This site asks a binder to cover exposed hydrophobic side chains while accommodating the charged groups around them. The target, diadenosine hexaphosphate hydrolase, presents phenylalanines and a methionine among glutamates, arginines and a lysine. The binder is a helical miniprotein of 68 residues. All structures and binding outcomes here are computed, and none comes from an experiment.

Target sequence: MNDFVVRAYGILINHKNEVLLSHEKEFGMEFTKFPGGGLEYGEGLRECLAREFLEETGQHVKVLEHFYTTDFFVESAFHEKRQLISVYFYVDAIGFEKPADTELQNFLWKPINMLSEEDVTFPVDKYVVSLLKKQMDN

Starting binder sequence: MSFYQSPFAIELREKMPLAQEMIRMLEAGEVPDPADVDSILGPRKLTPAEKLAKLKAQVERVERKFMR

Structure prediction before any mutation:
């Protein structure tokens, strides 16, 4: 059966103009992406993203303006035969602190002026990086 | 479409059953193939109890974060 999955991601930029990325290791595979996760039935996208940040970082965030939603066919990396819709929002948090590293997940601050497509693993995230860099050039 | 039908997606789907079988083996007092253990946990010296705990943690995390 072919279904959809919706995932919400956050672009959190600190006062030093660094964006938060998540480096993860799952089943020996390493990847780096924007923080976020899957929408669950009964919640909105903004609630989803706030929940995911709380679960992953232990910290509350304020979900700000929408940034980008995928508008082309993308298949989920994690669910066979499911079409992915990825939605990106800016997020903010007063006094946010990078969580301590764990064996499976390490958050990092990446200066936006050094940010490139090579810093993220998945094609949709690479496209989002390119959009962020274009806005910075304006 | 393309990158989510990619080697990453294929590898994830192959490794979940492997991790689950290694958990079953360790709980039964059996010894999983070291190469299979290394492919998921990395090449390091672990006791059977440590292997079991780490495999369970990875399975739980993958199920919660990626298969939901």

Each mutant is compared with the parent sequence, meaning the best design so far. All mutations are in the binder.

## Mutant 1

Problem: With glutamine in place of Leu12, in the first helix, does the mutant bind better or worse than its parent?

Solution: Far worse, by prediction. Leu12 rests against the target's Phe27, Met29 and Phe78, whereas the mutant cannot be placed reliably. A polar amide probably suits this hydrophobic patch poorly. Leucine stays.

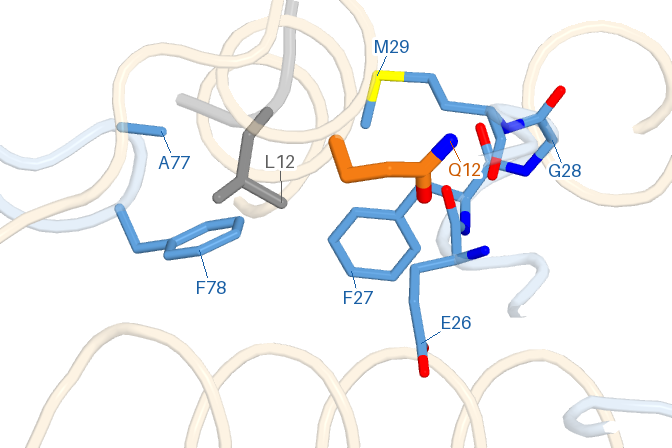
Glutamine in place of Leu12, overlaid on the parent's pose near target Phe27, Met29 and Phe78, with the old side chain gray, the new one orange and target residues blue. Throughout, dashed lines are the polar contacts of just the one model drawn; the discussion ignores those that don't recur across predictions.

## Mutant 2

Problem: With lysine in place of Phe3, in the N-terminal loop, does the binder gain or lose affinity?

Solution: Neither; predicted affinity is about unchanged. Phe3 lies against the target's Phe122 and Pro123, while lysine finds no lasting partner. That packing seems dispensable, but the parent sequence is retained.

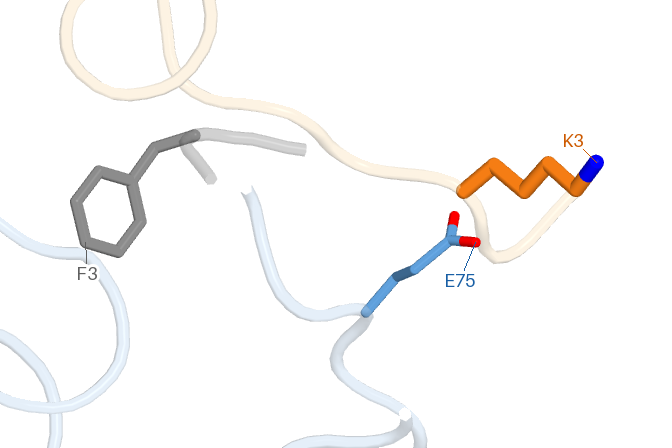
Lysine in place of Phe3 near target Glu75, with the old binder overlaid on the new pose.

## Mutant 3

Problem: Should histidine in place of Gln58, in the third helix, weaken binding?

Solution: Yes, it is expected to bind far worse. Gln58 touches the target's Phe27 and hydrogen-bonds to its backbone. Histidine yields no dependable pose, perhaps because its rigid ring fits badly here, and is not kept.

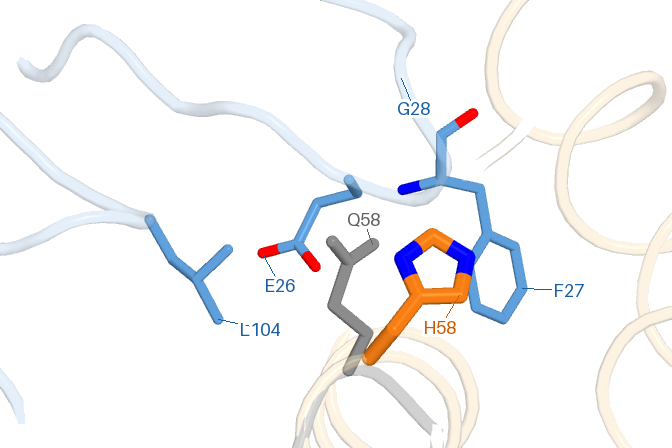
Histidine in place of Gln58, overlaid on the parent's pose near target Glu26, Phe27 and Leu104.

## Mutant 4

Problem: How would you rate isoleucine in place of Phe3?

Solution: Neutral, by prediction. Although hydrophobic, isoleucine also fails to hold the target's Phe122 and Pro123. The binder's Phe66 meanwhile trades target Glu26 for Phe122, possibly compensating. Phe3 remains.

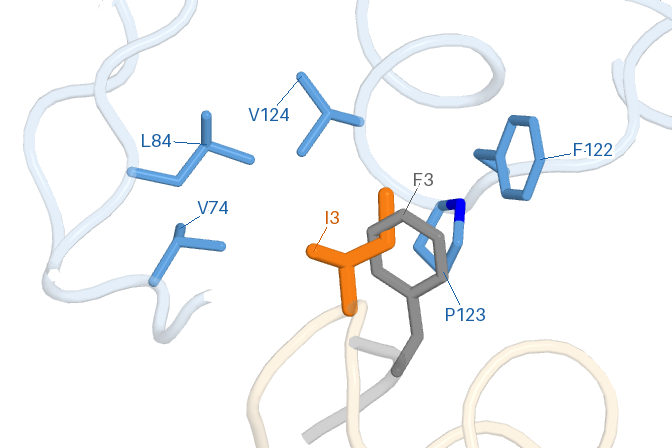
Isoleucine in place of Phe3, with target Phe122 and Pro123.

## Mutant 5

Problem: Is binding better or worse with phenylalanine in place of Tyr4, arginine in place of Glu21 and threonine in place of Val31?

Solution: Better, as computed. In the N-terminal loop, Tyr4 meets the target's Val74, Glu75 and Ala77. Phe4, lacking the hydroxyl, keeps Glu75 and lies along Phe78, His79 and Glu80. Binder positions 21 and 31 make no stable target contact before or after. The repositioned ring may help, but no mutation is tested alone, so none can take the credit. All three enter the parent sequence.

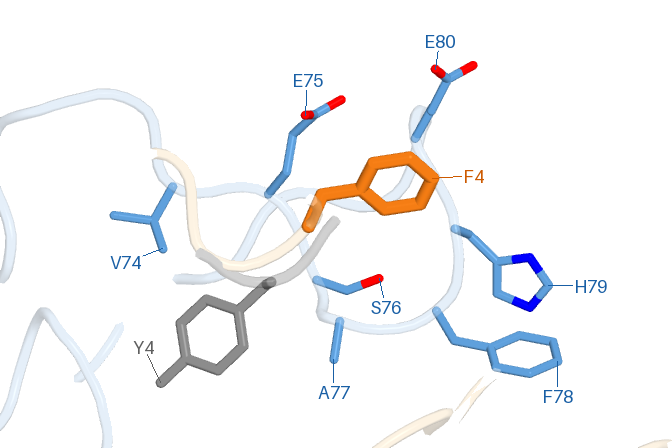
Phenylalanine in place of Tyr4, with target residues Val74 through Glu80.

## Mutant 6

Problem: Does lysine in place of Arg61, in the third helix, raise or lower affinity?

Solution: Neither; modelled affinity is about the same. Lysine preserves the salt bridge to the target's Glu26 but loses arginine's contact with Leu104, suggesting that either positive side chain serves. Arg61 stays.

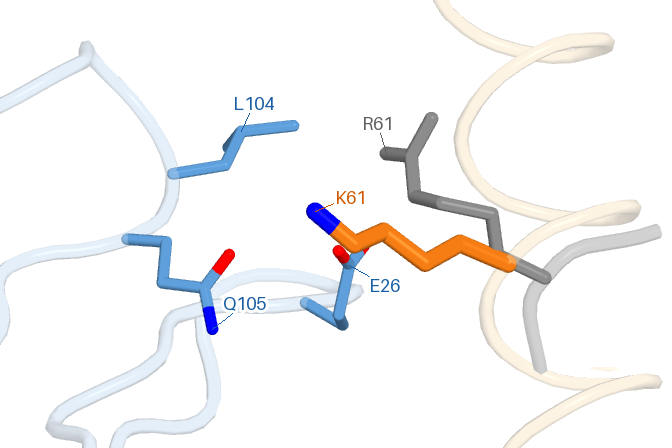
Lysine in place of Arg61, with target Glu26, Leu104 and Gln105.

## Mutant 7

Problem: Should the mutant with histidine in place of Lys65, in the third helix, bind worse than its parent?

Solution: Yes, weaker binding is predicted. Lys65 forms a salt bridge with the target's Glu24 and touches Phe31, though it lies near the like-charged Lys33. Histidine, shorter and mostly neutral, leaves Phe31, rests against Lys33 and offers Glu24 only a hydrogen bond. The lost charge pairing probably outweighs any relief from repulsion. Lysine is retained.

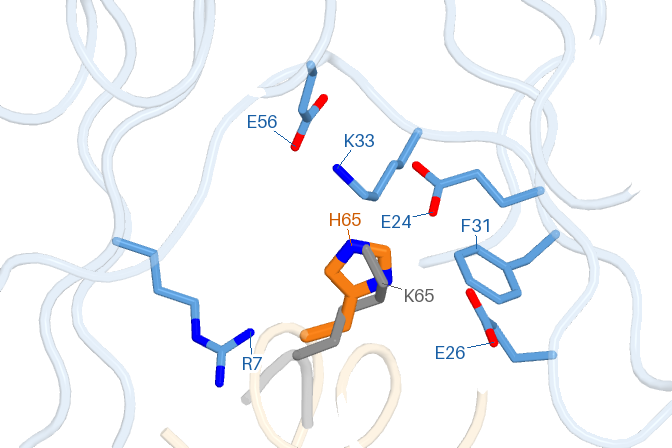
Histidine in place of Lys65, with target Glu24, Phe31 and Lys33.

## Mutant 8

Problem: How does isoleucine in place of Ala19, in the first helix, rate as a modification?

Solution: Very harmful, by prediction. Ala19 sits against the target's Phe27, and with isoleucine no convincing complex emerges. There may be room for little more than a methyl group. Alanine stays.

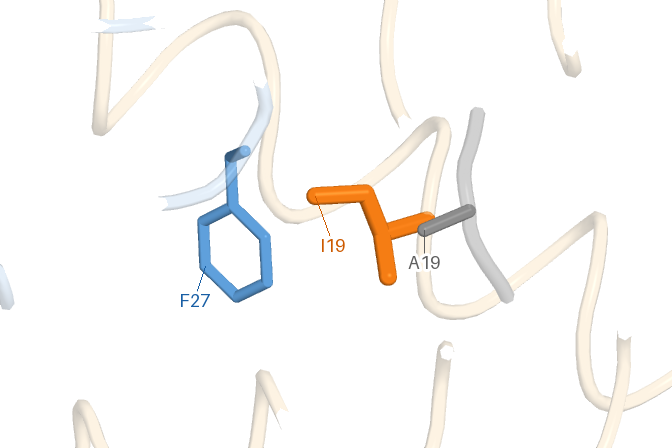
Isoleucine in place of Ala19, with target Phe27.

## Mutant 9

Problem: With lysine in place of Arg64, in the third helix, does the binder hold the target more tightly or less tightly?

Solution: More tightly, in the prediction. Arg64 only grazes the target's Arg7. Lysine forms salt bridges with the target's Glu52 and Glu55, despite approaching Arg51, and the binder's Lys65 gains one with Glu26. The charge is the same, so better placement is the likely benefit. Lys64 joins the parent sequence.

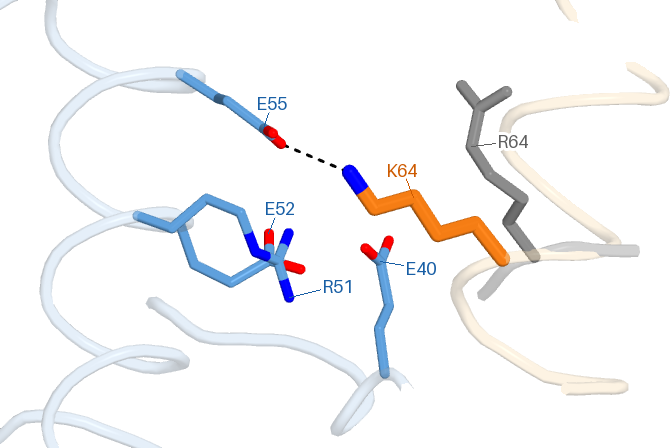
Lysine in place of Arg64, with target Arg51, Glu52 and Glu55.

## Mutant 10

Problem: Is affinity gained or lost with leucine in place of Glu11, in the first helix?

Solution: Much predicted affinity is lost. Both side chains touch the target's Met29, which might seem to suit leucine. Elsewhere, the binder's Phe3 leaves target Phe122 and Pro123, but the contacts do not explain so large a loss. Glu11 stays.

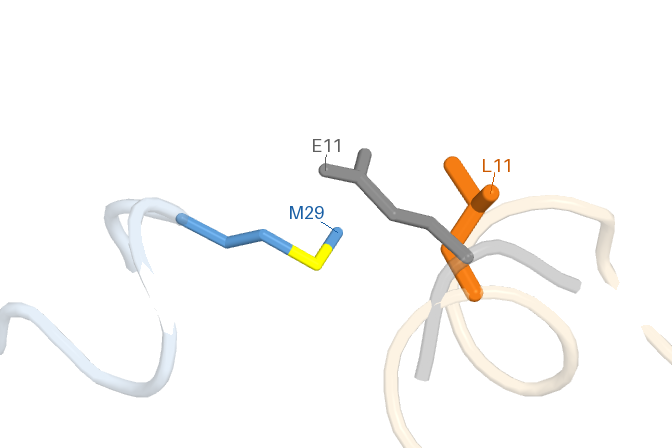
Leucine in place of Glu11, with target Met29.

## Mutant 11

Problem: Should aspartate in place of Glu11 weaken binding?

Solution: Yes, greatly, according to the prediction. Glutamate touches the target's Met29, but with aspartate no reliable pose is found. Aspartate keeps the charge but is shorter and less favorable in helices. Taken with leucine, this suggests that both length and polarity matter. The parent sequence stands.

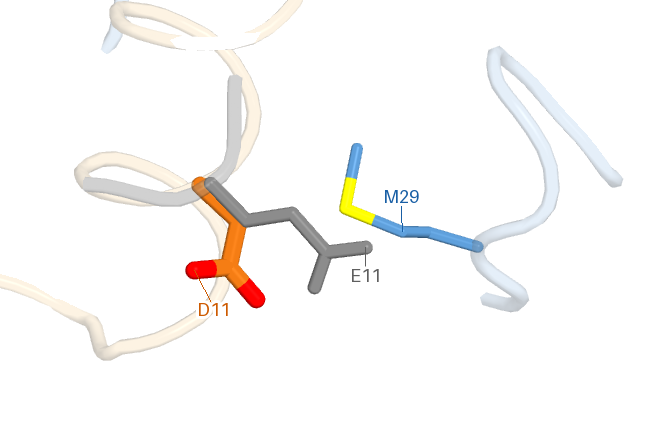
Aspartate in place of Glu11, with target Met29.

## Mutant 12

Problem: What is your rating for tryptophan in place of Phe3?

Solution: Computed to be neutral. Tryptophan covers the target's Ala77, Phe122 and Pro123, just as phenylalanine does in this parent. The larger ring finds no new partner and is not adopted.

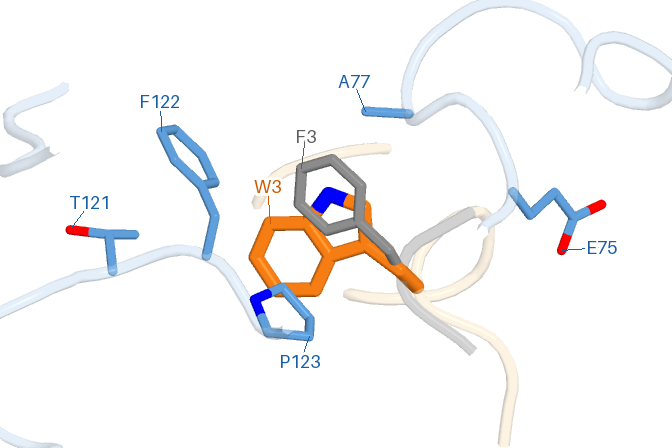
Tryptophan in place of Phe3, with target Ala77, Phe122 and Pro123.

## Mutant 13

Problem: Is binding better or worse with leucine in place of Phe66, late in the third helix?

Solution: Predicted binding is far worse. Phe66 nestles against the target's Phe31 and Phe122, with a backbone hydrogen bond to Arg7. The pose moves, and leucine meets the target's His79 instead. A broad aromatic face may be needed to seat this helix. Phe66 stays.

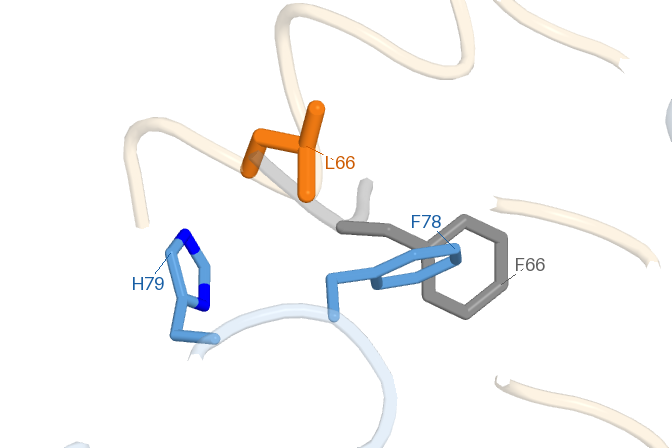
Leucine in place of Phe66 near target Phe78 and His79, with the old binder overlaid on the new pose.

## Mutant 14

Problem: Does isoleucine in place of Phe66 increase or decrease affinity?

Solution: Modelled affinity falls sharply. The binder again shifts, and isoleucine touches the target's Phe31 and Phe78 but loses Phe122 and Arg7. Hydrophobicity alone appears insufficient here, and the ring is retained.

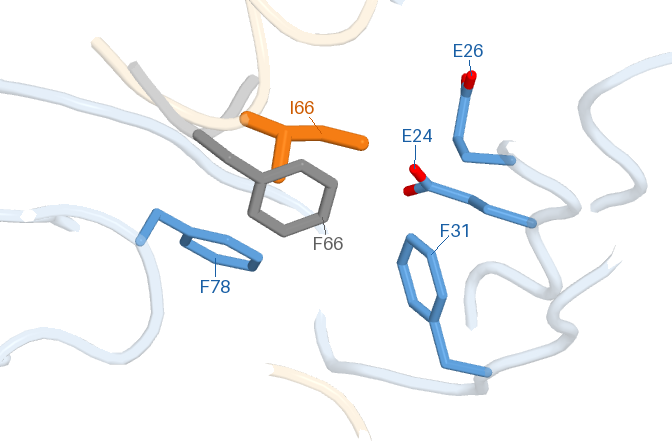
Isoleucine in place of Phe66 near target Phe31 and Phe78, with the old binder overlaid on the new pose.

## Mutant 15

Problem: Would the mutant with asparagine in place of Leu12 bind worse than the parent sequence?

Solution: Yes, far worse, by prediction. Leucine lies against the target's Phe27, while asparagine, like glutamine, gives no trustworthy pose. Both amides are probably too polar for this surface. Leu12 remains.

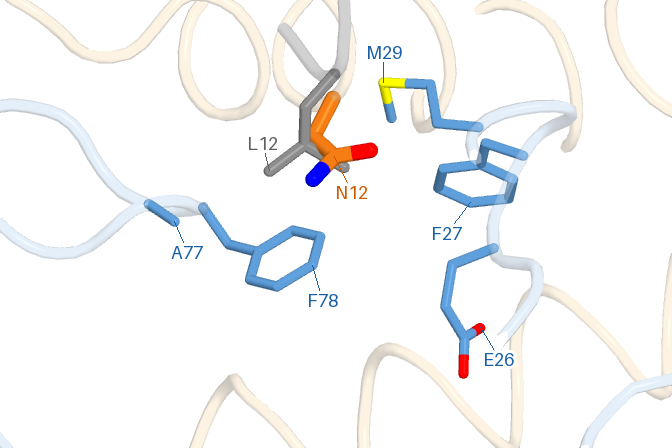
Asparagine in place of Leu12, with target Phe27, Met29 and Phe78.

## Mutant 16

Problem: How would you rate proline in place of Ser39, in the second helix?

Solution: Predicted to be neutral. Either residue only brushes the target's Phe27 and Gly28, so little appears to be at stake, even with proline's constrained backbone. Serine stays.

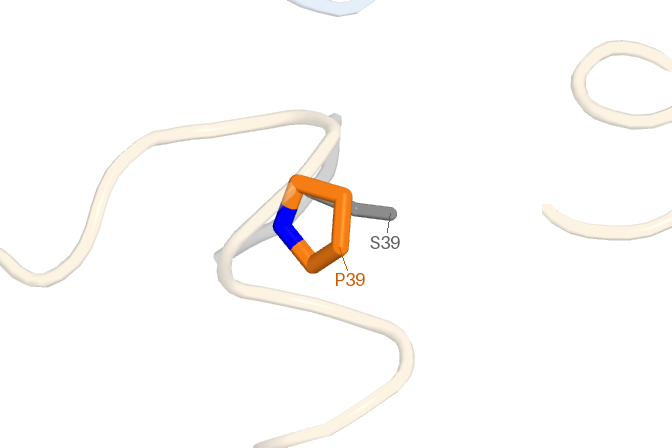
Proline in place of Ser39, with no target residue close enough to be drawn.

## Mutant 17

Problem: Do leucine in place of Arg13, alanine in place of Val62 and phenylalanine in place of Met67 together improve or worsen binding?

Solution: They are predicted to worsen it greatly. In the first helix, Leu13 loses arginine's hydrogen bond to the target's Ala77 backbone. In the third, Ala62 keeps target Phe27 but loses Glu26, and Phe67 lacks the backbone hydrogen bond to target Arg82. Positions 13 and 67 still touch the target's Phe78. Any of these mutations could be responsible, and none is kept.

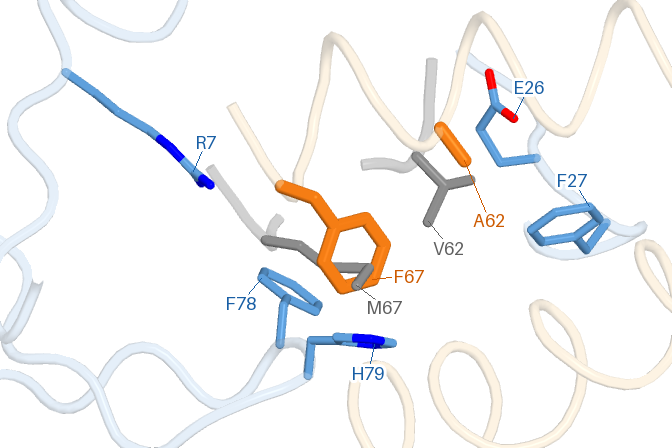
Phenylalanine in place of Met67 and alanine in place of Val62, with target Glu26, Phe27 and Phe78.

## Mutant 18

Problem: Is affinity gained or lost with arginine in place of Lys15, phenylalanine in place of Met16 and methionine in place of Gln58?

Solution: It is lost, as computed. In the first helix, Arg15 retains the target's Phe27 and Met29, and Phe16 retains Phe27 and Phe78. Met58 still touches target Phe27 but cannot hydrogen-bond to its backbone. Added bulk around that ring may be the trouble, though the mutations cannot be judged separately. The parent sequence stands.

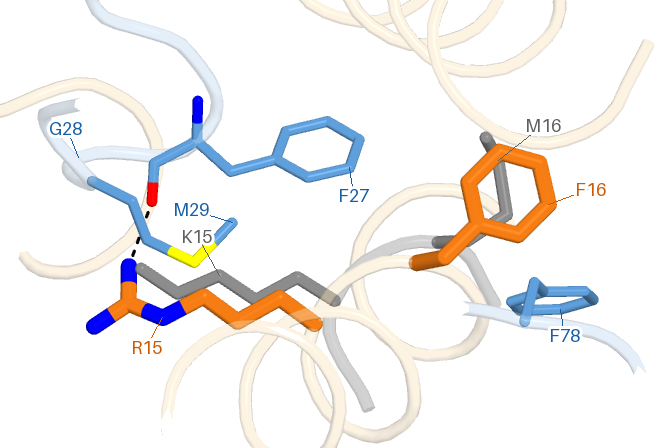
Arginine in place of Lys15 and phenylalanine in place of Met16, with target Phe27, Met29 and Phe78.

## Mutant 19

Problem: Should alanine in place of Gln58 weaken binding?

Solution: No, it is expected to bind better. Alanine keeps contact with the target's Phe27 while giving up the hydrogen bond, so that bond appears dispensable. A small, helix-favoring residue may let the binder settle more comfortably, which also fits the results with histidine and the methionine-containing mutant. Ala58 is carried forward.

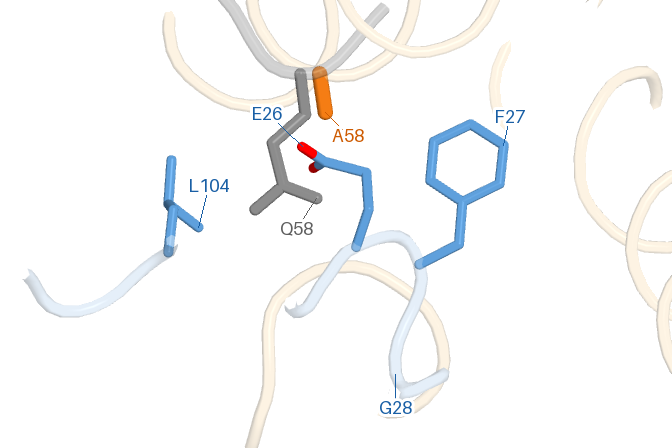
Alanine in place of Gln58, with target Glu26, Phe27 and Leu104.

## What the predictions favor

The best design carries Phe4, Arg21, Thr31, Ala58 and Lys64. It is predicted to bind far better than the starting binder, with a confidently modelled interface.

Final binder sequence: MSFFQSPFAIELREKMPLAQRMIRMLEAGETPDPADVDSILGPRKLTPAEKLAKLKAAVERVEKKFMR

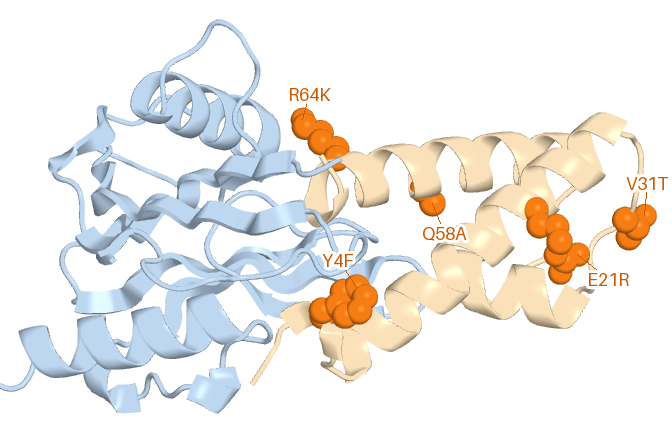
The final complex, with the target pale blue, the binder pale orange and side chains that differ from the start as orange spheres.

The predictions favor a close, largely nonpolar fit around the target's Phe27, lined by the binder's Leu12, Met16, Ala19, Ile40, Ala58 and Val62. Position 12 prefers leucine to polar amides, and positions 19 and 58 do best with alanine. Binder Phe8 and Phe66 cover the target's Phe31 and Phe122, with position 66 favoring its aromatic ring. Beside target Met29, binder position 11 prefers glutamate, for reasons that remain uncertain.

Along the third helix, the predictions favor positive side chains facing the target's glutamates: arginine or lysine at 61 for Glu26, lysine at 64 for Glu55 and lysine at 65 for Glu24. Binder positions 3 and 39 tolerate the changes tried. The mutations to avoid are those that bring bulk or polar amides against the target's Phe27 patch, replace binder Phe66 with an aliphatic residue, swap Glu11 for leucine or aspartate, or remove the charge of Lys65.